# Substitutions at the Interface Between a Nanobody and a Bacterial Ferritin

A phenylalanine on a helix of ferritin from Gammaproteobacteria marks this site, where all three binding loops (CDRs) of the starting nanobody meet one aromatic ring. Nonpolar and charged side chains surround it.

Target sequence: MIQKEMIAHLNKQLNLELFSSNLYLQMSVWCNNNKLLEGCKFFKQQSNEEMNHMYRLFDYLNDSDSTPRIGAIDAPPEHFPSFKDIIQFSYDHEKMISKRIHKISHYATEIQDYRTFHFLKWYVSEQYEEERMFKSILDRIELINSDMHGLYFIDQSLKEIRKV

Starting nanobody: QVQLQESGGGLVQAGGSLRLSCAASGNIDVIIIMGWYRQAPGKEREFVAGIYISLPKYADSVKGRFTISRDNAKNTVYLQMNSLKPEDTAVYYCAAKDFRGSKEYWGQGTQVTVSS

Modelled complex:
């Protein structure tokens, strides 16, 4: 049985993953409205992956005779100045999530909850890949002119980064 | 628990400048929005400026005069207020929100008075 304080941390993380799903879905809408069609697909798929991250926490809580709790979640931001700002925001968001995963993992060792510590290793690895992915897109944007040709090229390059 | 501490208020002549600071402490790793609201005597609290992770937003009445910024290393948000007008006179409150919907945190407020 998971300790009460850990259940609270995991539920907060579960709801943060739901927020991330909504965030990326809203970014997909932004991309479509700005005629960035591969960006639209990319962020829609990213939204689905965050939903799967939430379900993994959901299943862990249920399998541990604990209660997952779905809470209220704020609407994500709708307006961004540019595609670069969307990628920068996504990168910063994933870095914030990584810090939280590390804090929860550390807490698990403090209370000798090694089952939860082991469970969270998947998230540690996943967050490394998420940060790396958004950083690579941001680096490409910084190497290319921000004109319409450069933006189209970046949009098309998203096909290579996301293959599911 | 998140605690917010404002500083930098005071009395200033019209056309002058002030810089407000709001330092956050406690469990701040999930704070998505930080920002400033103000309340003049007899009026409702109104939004002034906010920063959503890295994206700033401003009320129309302060666009071009106020600048919000964030120092992640110090967990501090700043409001640079330029070209101050008497109608900017108010108590300025720092506010923070996490992703949990209606969960909001507020500072105690700092007085800004702009004399003509």
């Amino acid at each position: 049985m998971i300790q009460k304080e850990m259940i609270a941390h995991l539920n907060k993380q579960l709801n943060l993953e739901l927020f991330s799903s909504n965030l990326y879905l809203q970014m997909s809408v932004w991309c479509n409205n700005n005629k960035l069609l591969e960006g639209c697909k990319f962020f829609k798929q990213q939204s689905n992956e965050e939903m799967n991250h939430m379900y993994r926490l959901f299943d862990y809580l249920n399998d541990s005779d604990s209660t997952p709790r779905i809470g209220a979640i704020d609407a994500p931001p709708e307006h961004f100045p540019s595609f670069k700002d969307i990628i920068q925001f996504s990168y910063d968001h994933e870095k914030m999530i990584s810090k939280r995963i590390h804090k929860i993992s550390h807490y698990a060792t403090e209370i000798q909850d090694y089952r939860t510590f082991h469970f969270l290793k998947w998230y540690v690895s996943e967050q490394y890949e998420e940060e790396r992915m958004f950083k690579s897109i941001l680096d490409r944007i910084e190497l290319i002119n921000s004109d319409m040709h450069g933006l189209y090229f970046i949009d098309q390059s998203l096909k290579e980064i996301r293959k599911v | 628990q998140v605690q917010l501490q404002e500083s930098g208020g005071g009395l200033v002549q019209a056309g002058g400048s002030l810089r407000l600071s709001c330092a956050a402490s406690g469990n701040i790793d999930v704070i998505i929005i930080m920002g400033w609201y103000r309340q003049a005597p007899g009026k409702e609290r109104e939004f002034v400026a906010g920063i959503y992770i890295s994206l700033p937003k401003y009320a129309d009445s302060v666009k071009g005069r106020f600048t919000i910024s964030r120092d992640n290393a110090k967990n501090t948000v700043y409001l640079q207020m330029n070209s101050l007008k008497p109608e900017d006179t108010a108590v300025y409150y720092c506010a923070a929100k996490d992703f949990r919907g209606s969960k909001e945190y507020w500072g105690q407020g700092t007085q800004v008075t702009v004399s003509s």

Every complex described here is modelled, and every outcome is predicted from those models rather than measured. Each variant is made from, and compared with, the incumbent, meaning the best design so far. Numbering is sequential along each chain and follows no antibody scheme.

## 1. Positions 53 and 54

The first variant puts glutamate in place of Ile53 and tryptophan in place of Ser54 in CDR2. Ile53 rests against target Phe89, Asp92 and His93, while Ser54 grazes the first two. The variant scores below the incumbent and has no reliable pose. Either charge or bulk near Asp92 could be responsible.

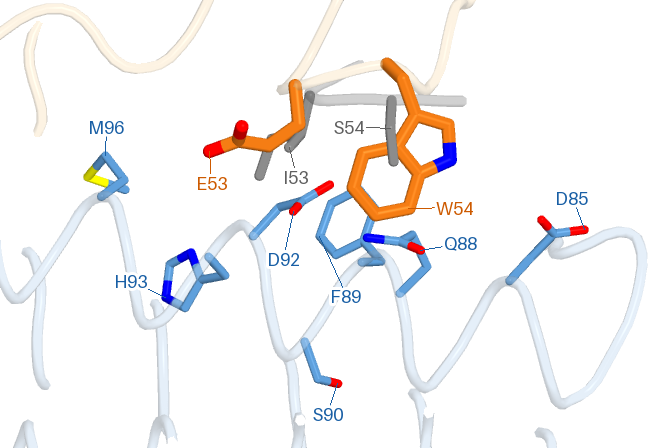
Glutamate and tryptophan in place of Ile53 and Ser54, with old side chains gray, new ones orange, and target residues, including Phe89, Asp92 and His93, blue. Only one of the repeated predictions is pictured each time, with dashes for its possible hydrogen bonds; the text goes by what most predictions agree on, which may be fewer bonds.

## 2. Position 54

Glycine in place of Ser54 removes the side chain beside target Phe89 and Asp92. This scores below the incumbent. No dependable pose emerges, perhaps because glycine loosens the loop.

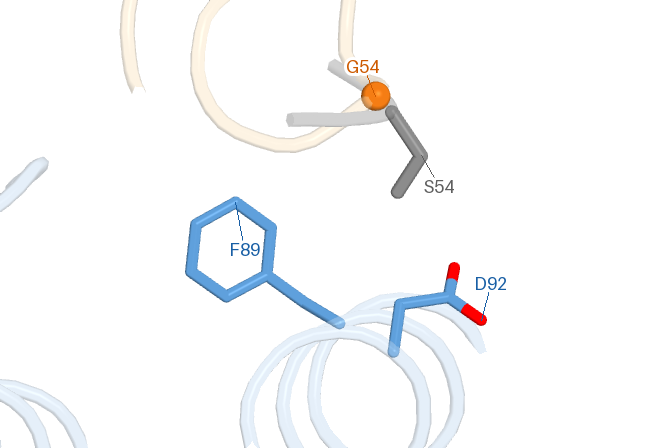
Glycine in place of Ser54, laid onto the earlier pose beside target Phe89 and Asp92.

## 3. Position 101

In CDR3, tyrosine goes in place of Gly101, whose backbone hydrogen-bonds to target Asp74. The variant scores about level with the incumbent and is set aside. Tyrosine finds no lasting partner, binder Lys97 and Phe99 lose their bonds to Asp74, and Ile32 leaves target Phe19. New CDR1 contacts may compensate: Ile28 hydrogen-bonds to target Lys103, and Asp29 pairs with target Lys12.

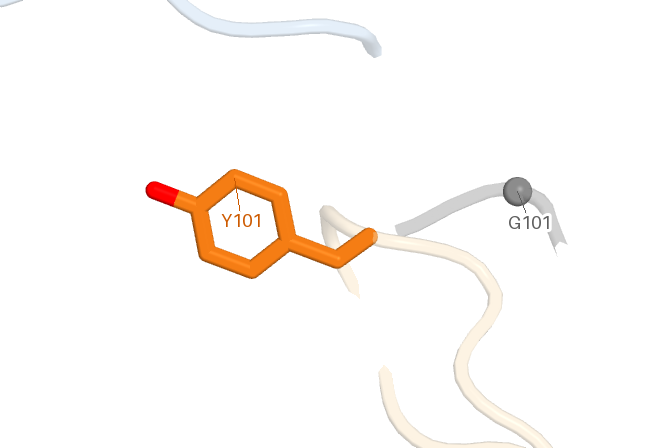
Tyrosine in place of Gly101, with the old binder laid onto the new pose and no target residue near enough to draw.

## 4. Position 100

Threonine in place of binder Arg100 removes a positive charge lying near target Lys12. The variant scores above the incumbent and replaces it. Thr100 only brushes target Ala72, Ile73 and Asp74, while binder Ile32 gains contact with target Met96. Relief of charge repulsion is the likeliest explanation.

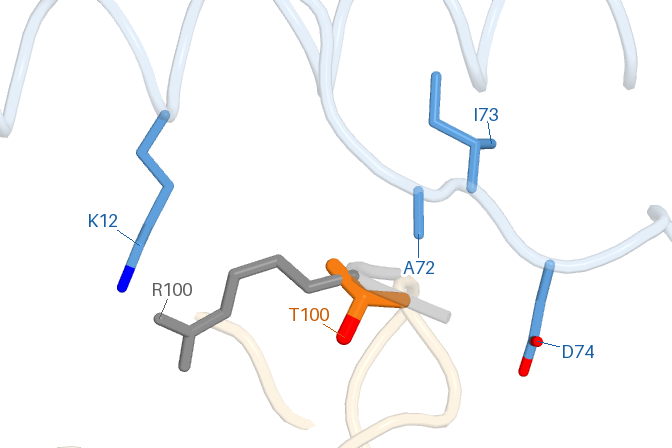
Threonine in place of binder Arg100, near target Lys12, Ala72, Ile73 and Asp74.

## 5. Position 99

Here tryptophan stands in place of Phe99, which lies against target Lys12, Asn15, Leu16 and Phe19 and shares a backbone hydrogen bond with Asp74. The result scores below the incumbent. Its placement is uncertain, and the double ring may be too large for this space.

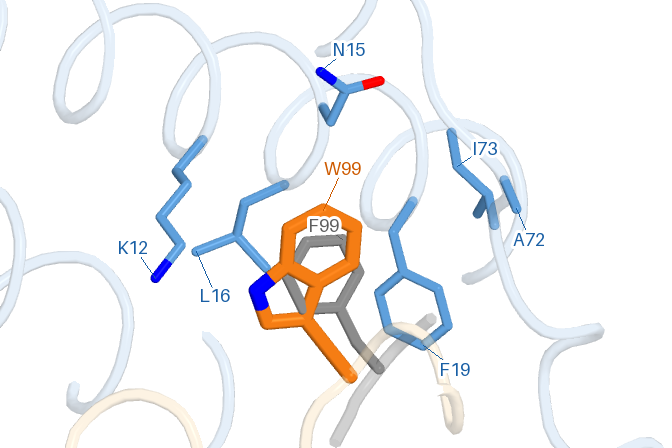
Tryptophan in place of Phe99, among target Lys12, Asn15, Leu16 and Phe19.

## 6. Positions 52 and 54

This variant combines tryptophan in place of Tyr52 with methionine in place of Ser54. Tyr52 contacts target Phe19, Pro77 and Phe89, and Ser54 now hydrogen-bonds to target Asp92. Together they score below the incumbent, without a trustworthy pose. Crowding is plausible, although neither enlargement can be blamed alone.

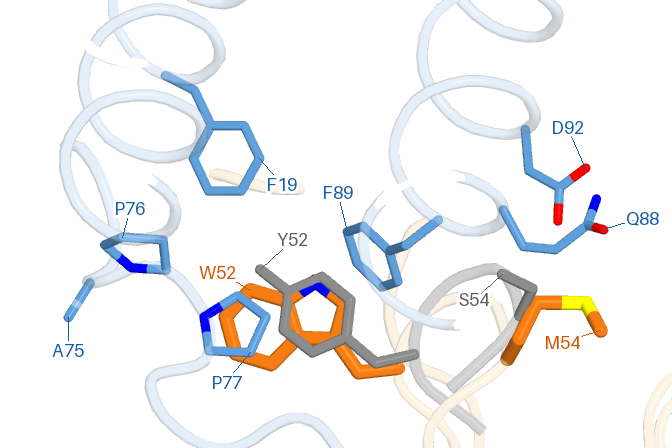
Tryptophan and methionine in place of Tyr52 and Ser54, near target Phe19, Pro77, Phe89 and Asp92.

## 7. Position 27

Glutamine in place of Asn27 lengthens a CDR1 side chain with no consistent target contact. It scores much like the incumbent, so asparagine stays. Glutamine also finds no partner, and the salt bridge from binder Lys97 to target Asp74 disappears at no evident cost.

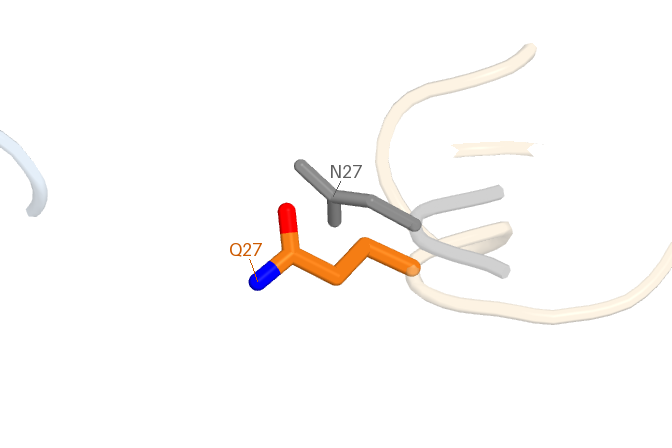
Glutamine in place of Asn27, with no target residue close enough to show.

## 8. Positions 54 and 98

Proline in place of Ser54 accompanies leucine in place of Asp98. The serine hydrogen-bonds to target Asp92, and the aspartate lightly touches target Asp74. This pair scores far below the incumbent and cannot be placed reliably. Proline may distort CDR2, or leucine may unsettle CDR3.

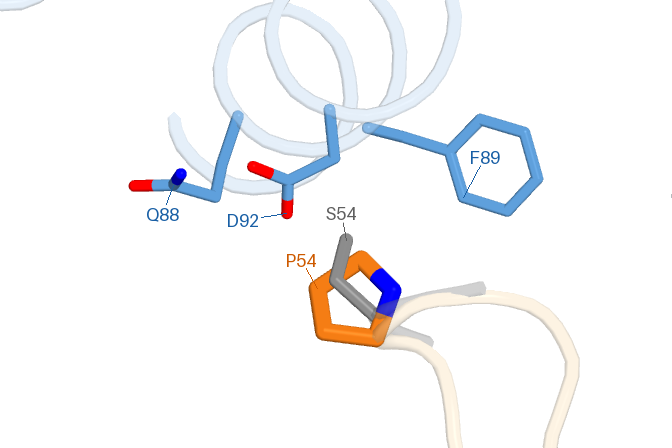
Proline in place of Ser54, beside target Gln88, Phe89 and Asp92.

## 9. Position 54

Isoleucine in place of Ser54 exchanges the hydrogen-bond partner of target Asp92 for a branched hydrocarbon. The variant scores below the incumbent, with its pose unresolved. A larger nonpolar group probably makes a poor neighbour for the carboxylate.

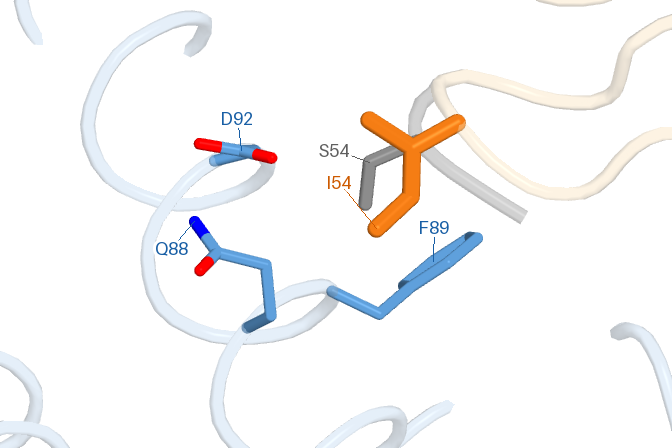
Isoleucine in place of Ser54, near target Gln88, Phe89 and Asp92.

## 10. Position 55

Next comes tryptophan in place of Leu55, which nestles against target Phe80, Pro81 and Phe89. It scores below the incumbent. No convincing pose results, suggesting that shape matters on this patch as well as hydrophobicity.

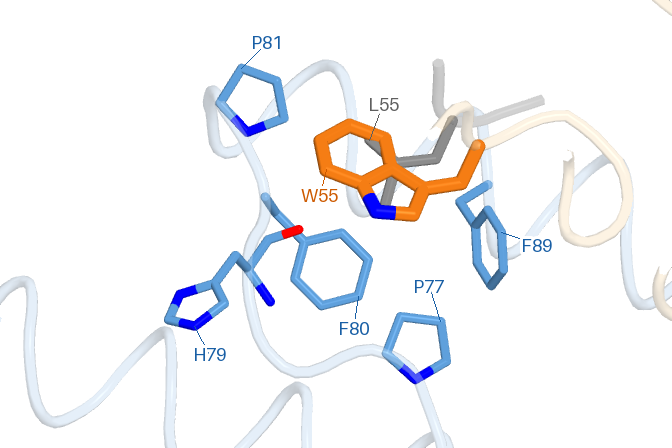
Tryptophan in place of Leu55, by target Phe80, Pro81 and Phe89.

## 11. Position 102

Valine goes in place of Ser102, a CDR3 residue without a stable target contact. Scoring above the incumbent, this variant is carried forward. Valine merely skims target Ala72, but binder Thr100 now settles against Ala72 and forms a backbone hydrogen bond with target Asp74. Binder Tyr52 also bonds to the backbone of target Ala75. The benefit may be indirect, since valine favours an extended backbone that could align the loop.

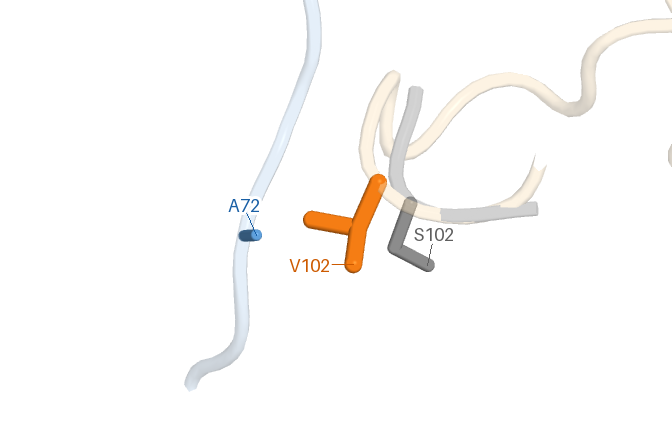
Valine in place of Ser102, beside target Ala72.

## 12. Position 99

Tryptophan in place of Phe99 returns on the new incumbent, where phenylalanine still meets target Lys12, Asn15, Leu16, Phe19 and Asp74. This time it scores far below, again without a reliable pose. The repeat supports a size limit at this position.

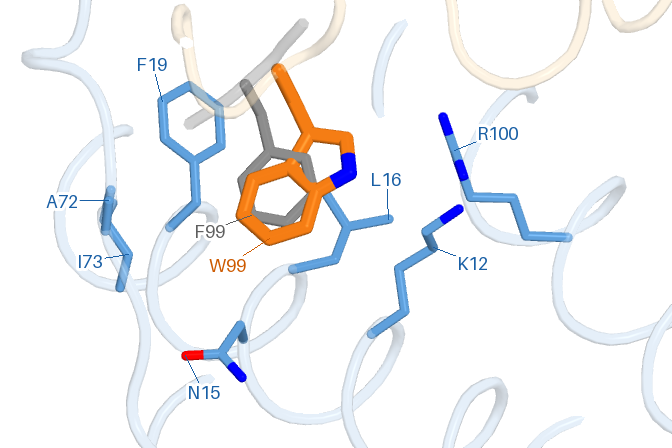
Tryptophan in place of Phe99, with target Lys12, Asn15, Leu16, Phe19 and Ile73.

## 13. Position 32

Methionine in place of Ile32 alters the CDR1 residue lying on target Phe19 and Met96. The variant scores above the incumbent and succeeds it. Methionine keeps both partners, although binder Tyr52 loses its bond to target Ala75. The contacts do not explain the gain; a flexible, unbranched chain may simply fit better.

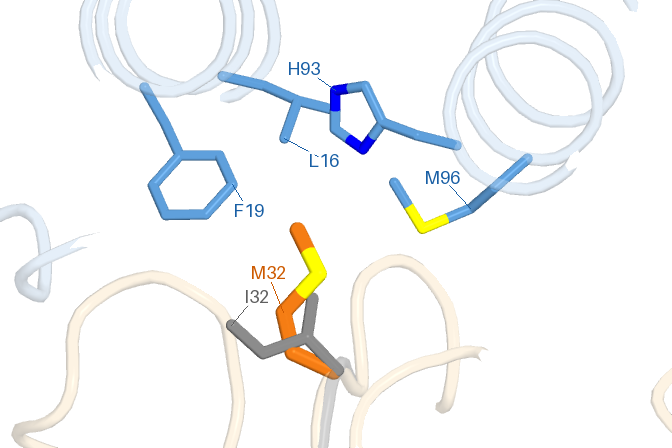
Methionine in place of Ile32, near target Leu16, Phe19, His93 and Met96.

## 14. Position 54

With glutamate in place of Ser54, an acid replaces the hydrogen-bond partner of target Asp92. The design scores far below the incumbent. Glutamate makes only glancing contact with Asp92, and binder Asp29 no longer rests against target Arg100. Repulsion between the carboxylates probably compounds the loss of serine.

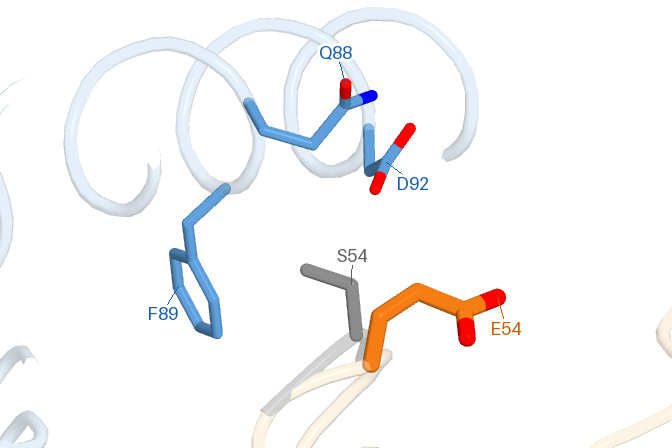
Glutamate in place of Ser54, alongside target Gln88, Phe89 and Asp92.

## 15. Position 101

Leucine is put in place of Gly101, which by now only grazes target Asp74. This variant scores far below the incumbent. Leucine presses against Asp74, while binder Thr100 loses its hold on target Ala72 and Asp74, and Leu55 leaves target Pro81. Like tyrosine earlier, it seems to disturb CDR3 bonding to Asp74, but here no compensating CDR1 contacts appear.

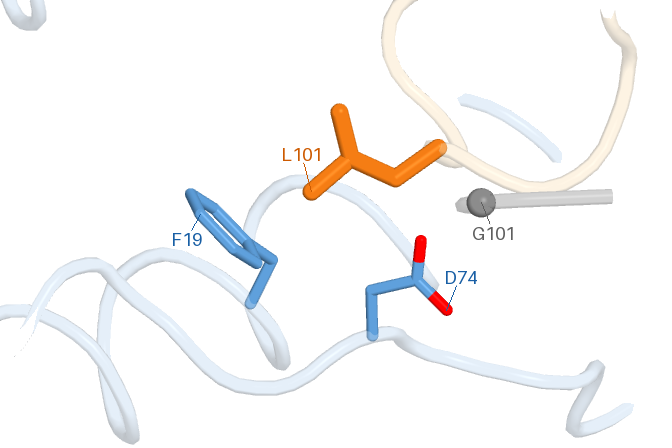
Leucine in place of Gly101, near target Phe19 and Asp74.

## 16. Positions 30 and 52

Threonine in place of Val30 comes with histidine in place of Tyr52. Val30 touches target Lys12, and Tyr52 lies on target Pro77 and Phe89. The combination scores above the incumbent, and both substitutions are kept. Thr30 reaches target Arg100 as well as Lys12, and His52 retains both of tyrosine's partners. Binder Ile53 loses target His93, and Ser54 loses its bond to target Asp92. Threonine's hydroxyl may suit its basic neighbours, but neither substitution can be credited alone.

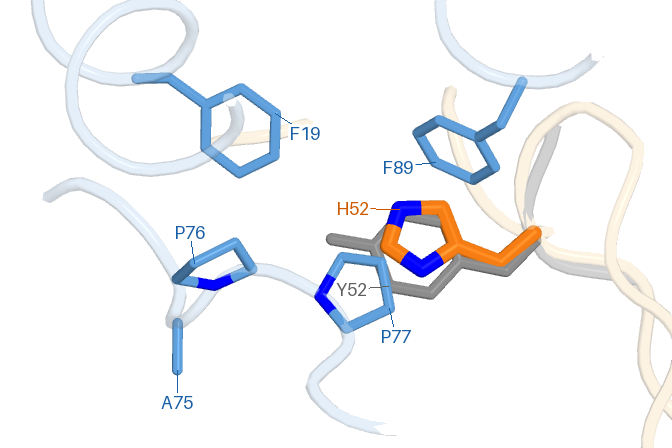
Histidine in place of Tyr52, among target Phe19, Pro77 and Phe89.

## 17. Position 29

Isoleucine in place of Asp29 removes a carboxylate that forms salt bridges with target Arg100 and Lys103. The variant scores below the incumbent. Isoleucine contacts target Met96, Lys99, Arg100 and Lys103, and binder Ile53 regains target His93, but Thr30 and Met32 lose target Arg100 and Met96 respectively. Broader packing apparently cannot replace charge pairing here.

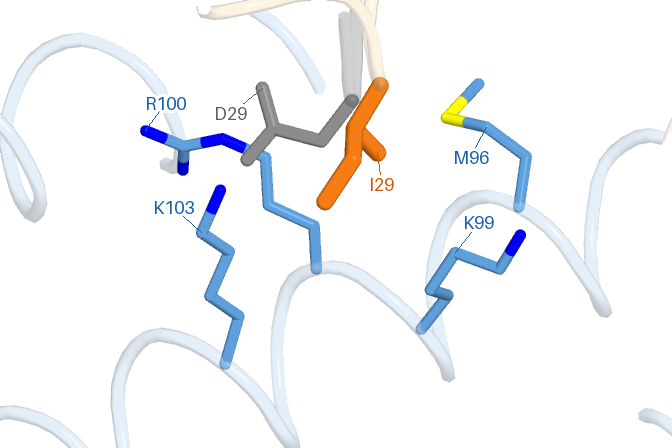
Isoleucine in place of Asp29, facing target Met96, Lys99, Arg100 and Lys103.

## The resulting design and the target's preferences

The best design is variant 16, which scores far above the start and has a confidently predicted interface. Its accumulated substitutions are Thr30, Met32, His52, Thr100 and Val102.

Final nanobody: QVQLQESGGGLVQAGGSLRLSCAASGNIDTIMIMGWYRQAPGKEREFVAGIHISLPKYADSVKGRFTISRDNAKNTVYLQMNSLKPEDTAVYYCAAKDFTGVKEYWGQGTQVTVSS

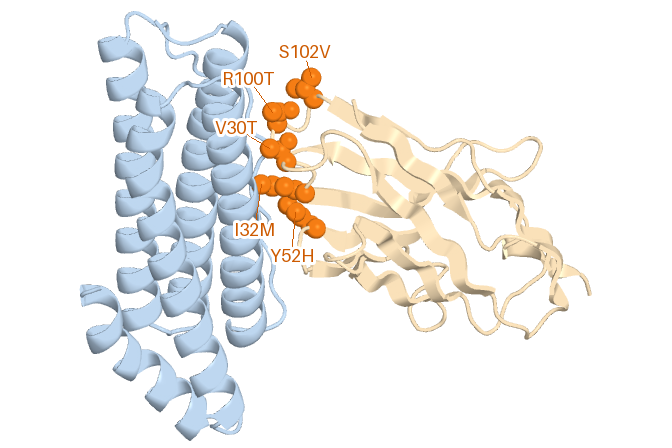
The final complex, with target pale blue, binder pale orange and side chains that differ from the start as orange spheres.

The predictions favour a nonpolar core of moderately sized side chains. Binder Phe99 and Met32 cover target Phe19, while His52, Ile53 and Leu55 gather around target Phe89. At the rim, they favour an acid at binder position 29, facing target Arg100 and Lys103, and neutral threonine at position 100. Valine suits position 102, and Thr30 is supported only together with His52. Binder Lys97 pairs with target Asp74, though that bridge appears dispensable.

Position 54 does best with small, polar serine, even though its hydrogen bond comes and goes, and neither replacement improves on Gly101. The models argue against tryptophan at binder positions 55 and 99, leucine at 101, positive charge beside target Lys12, and negative charge beside target Asp92.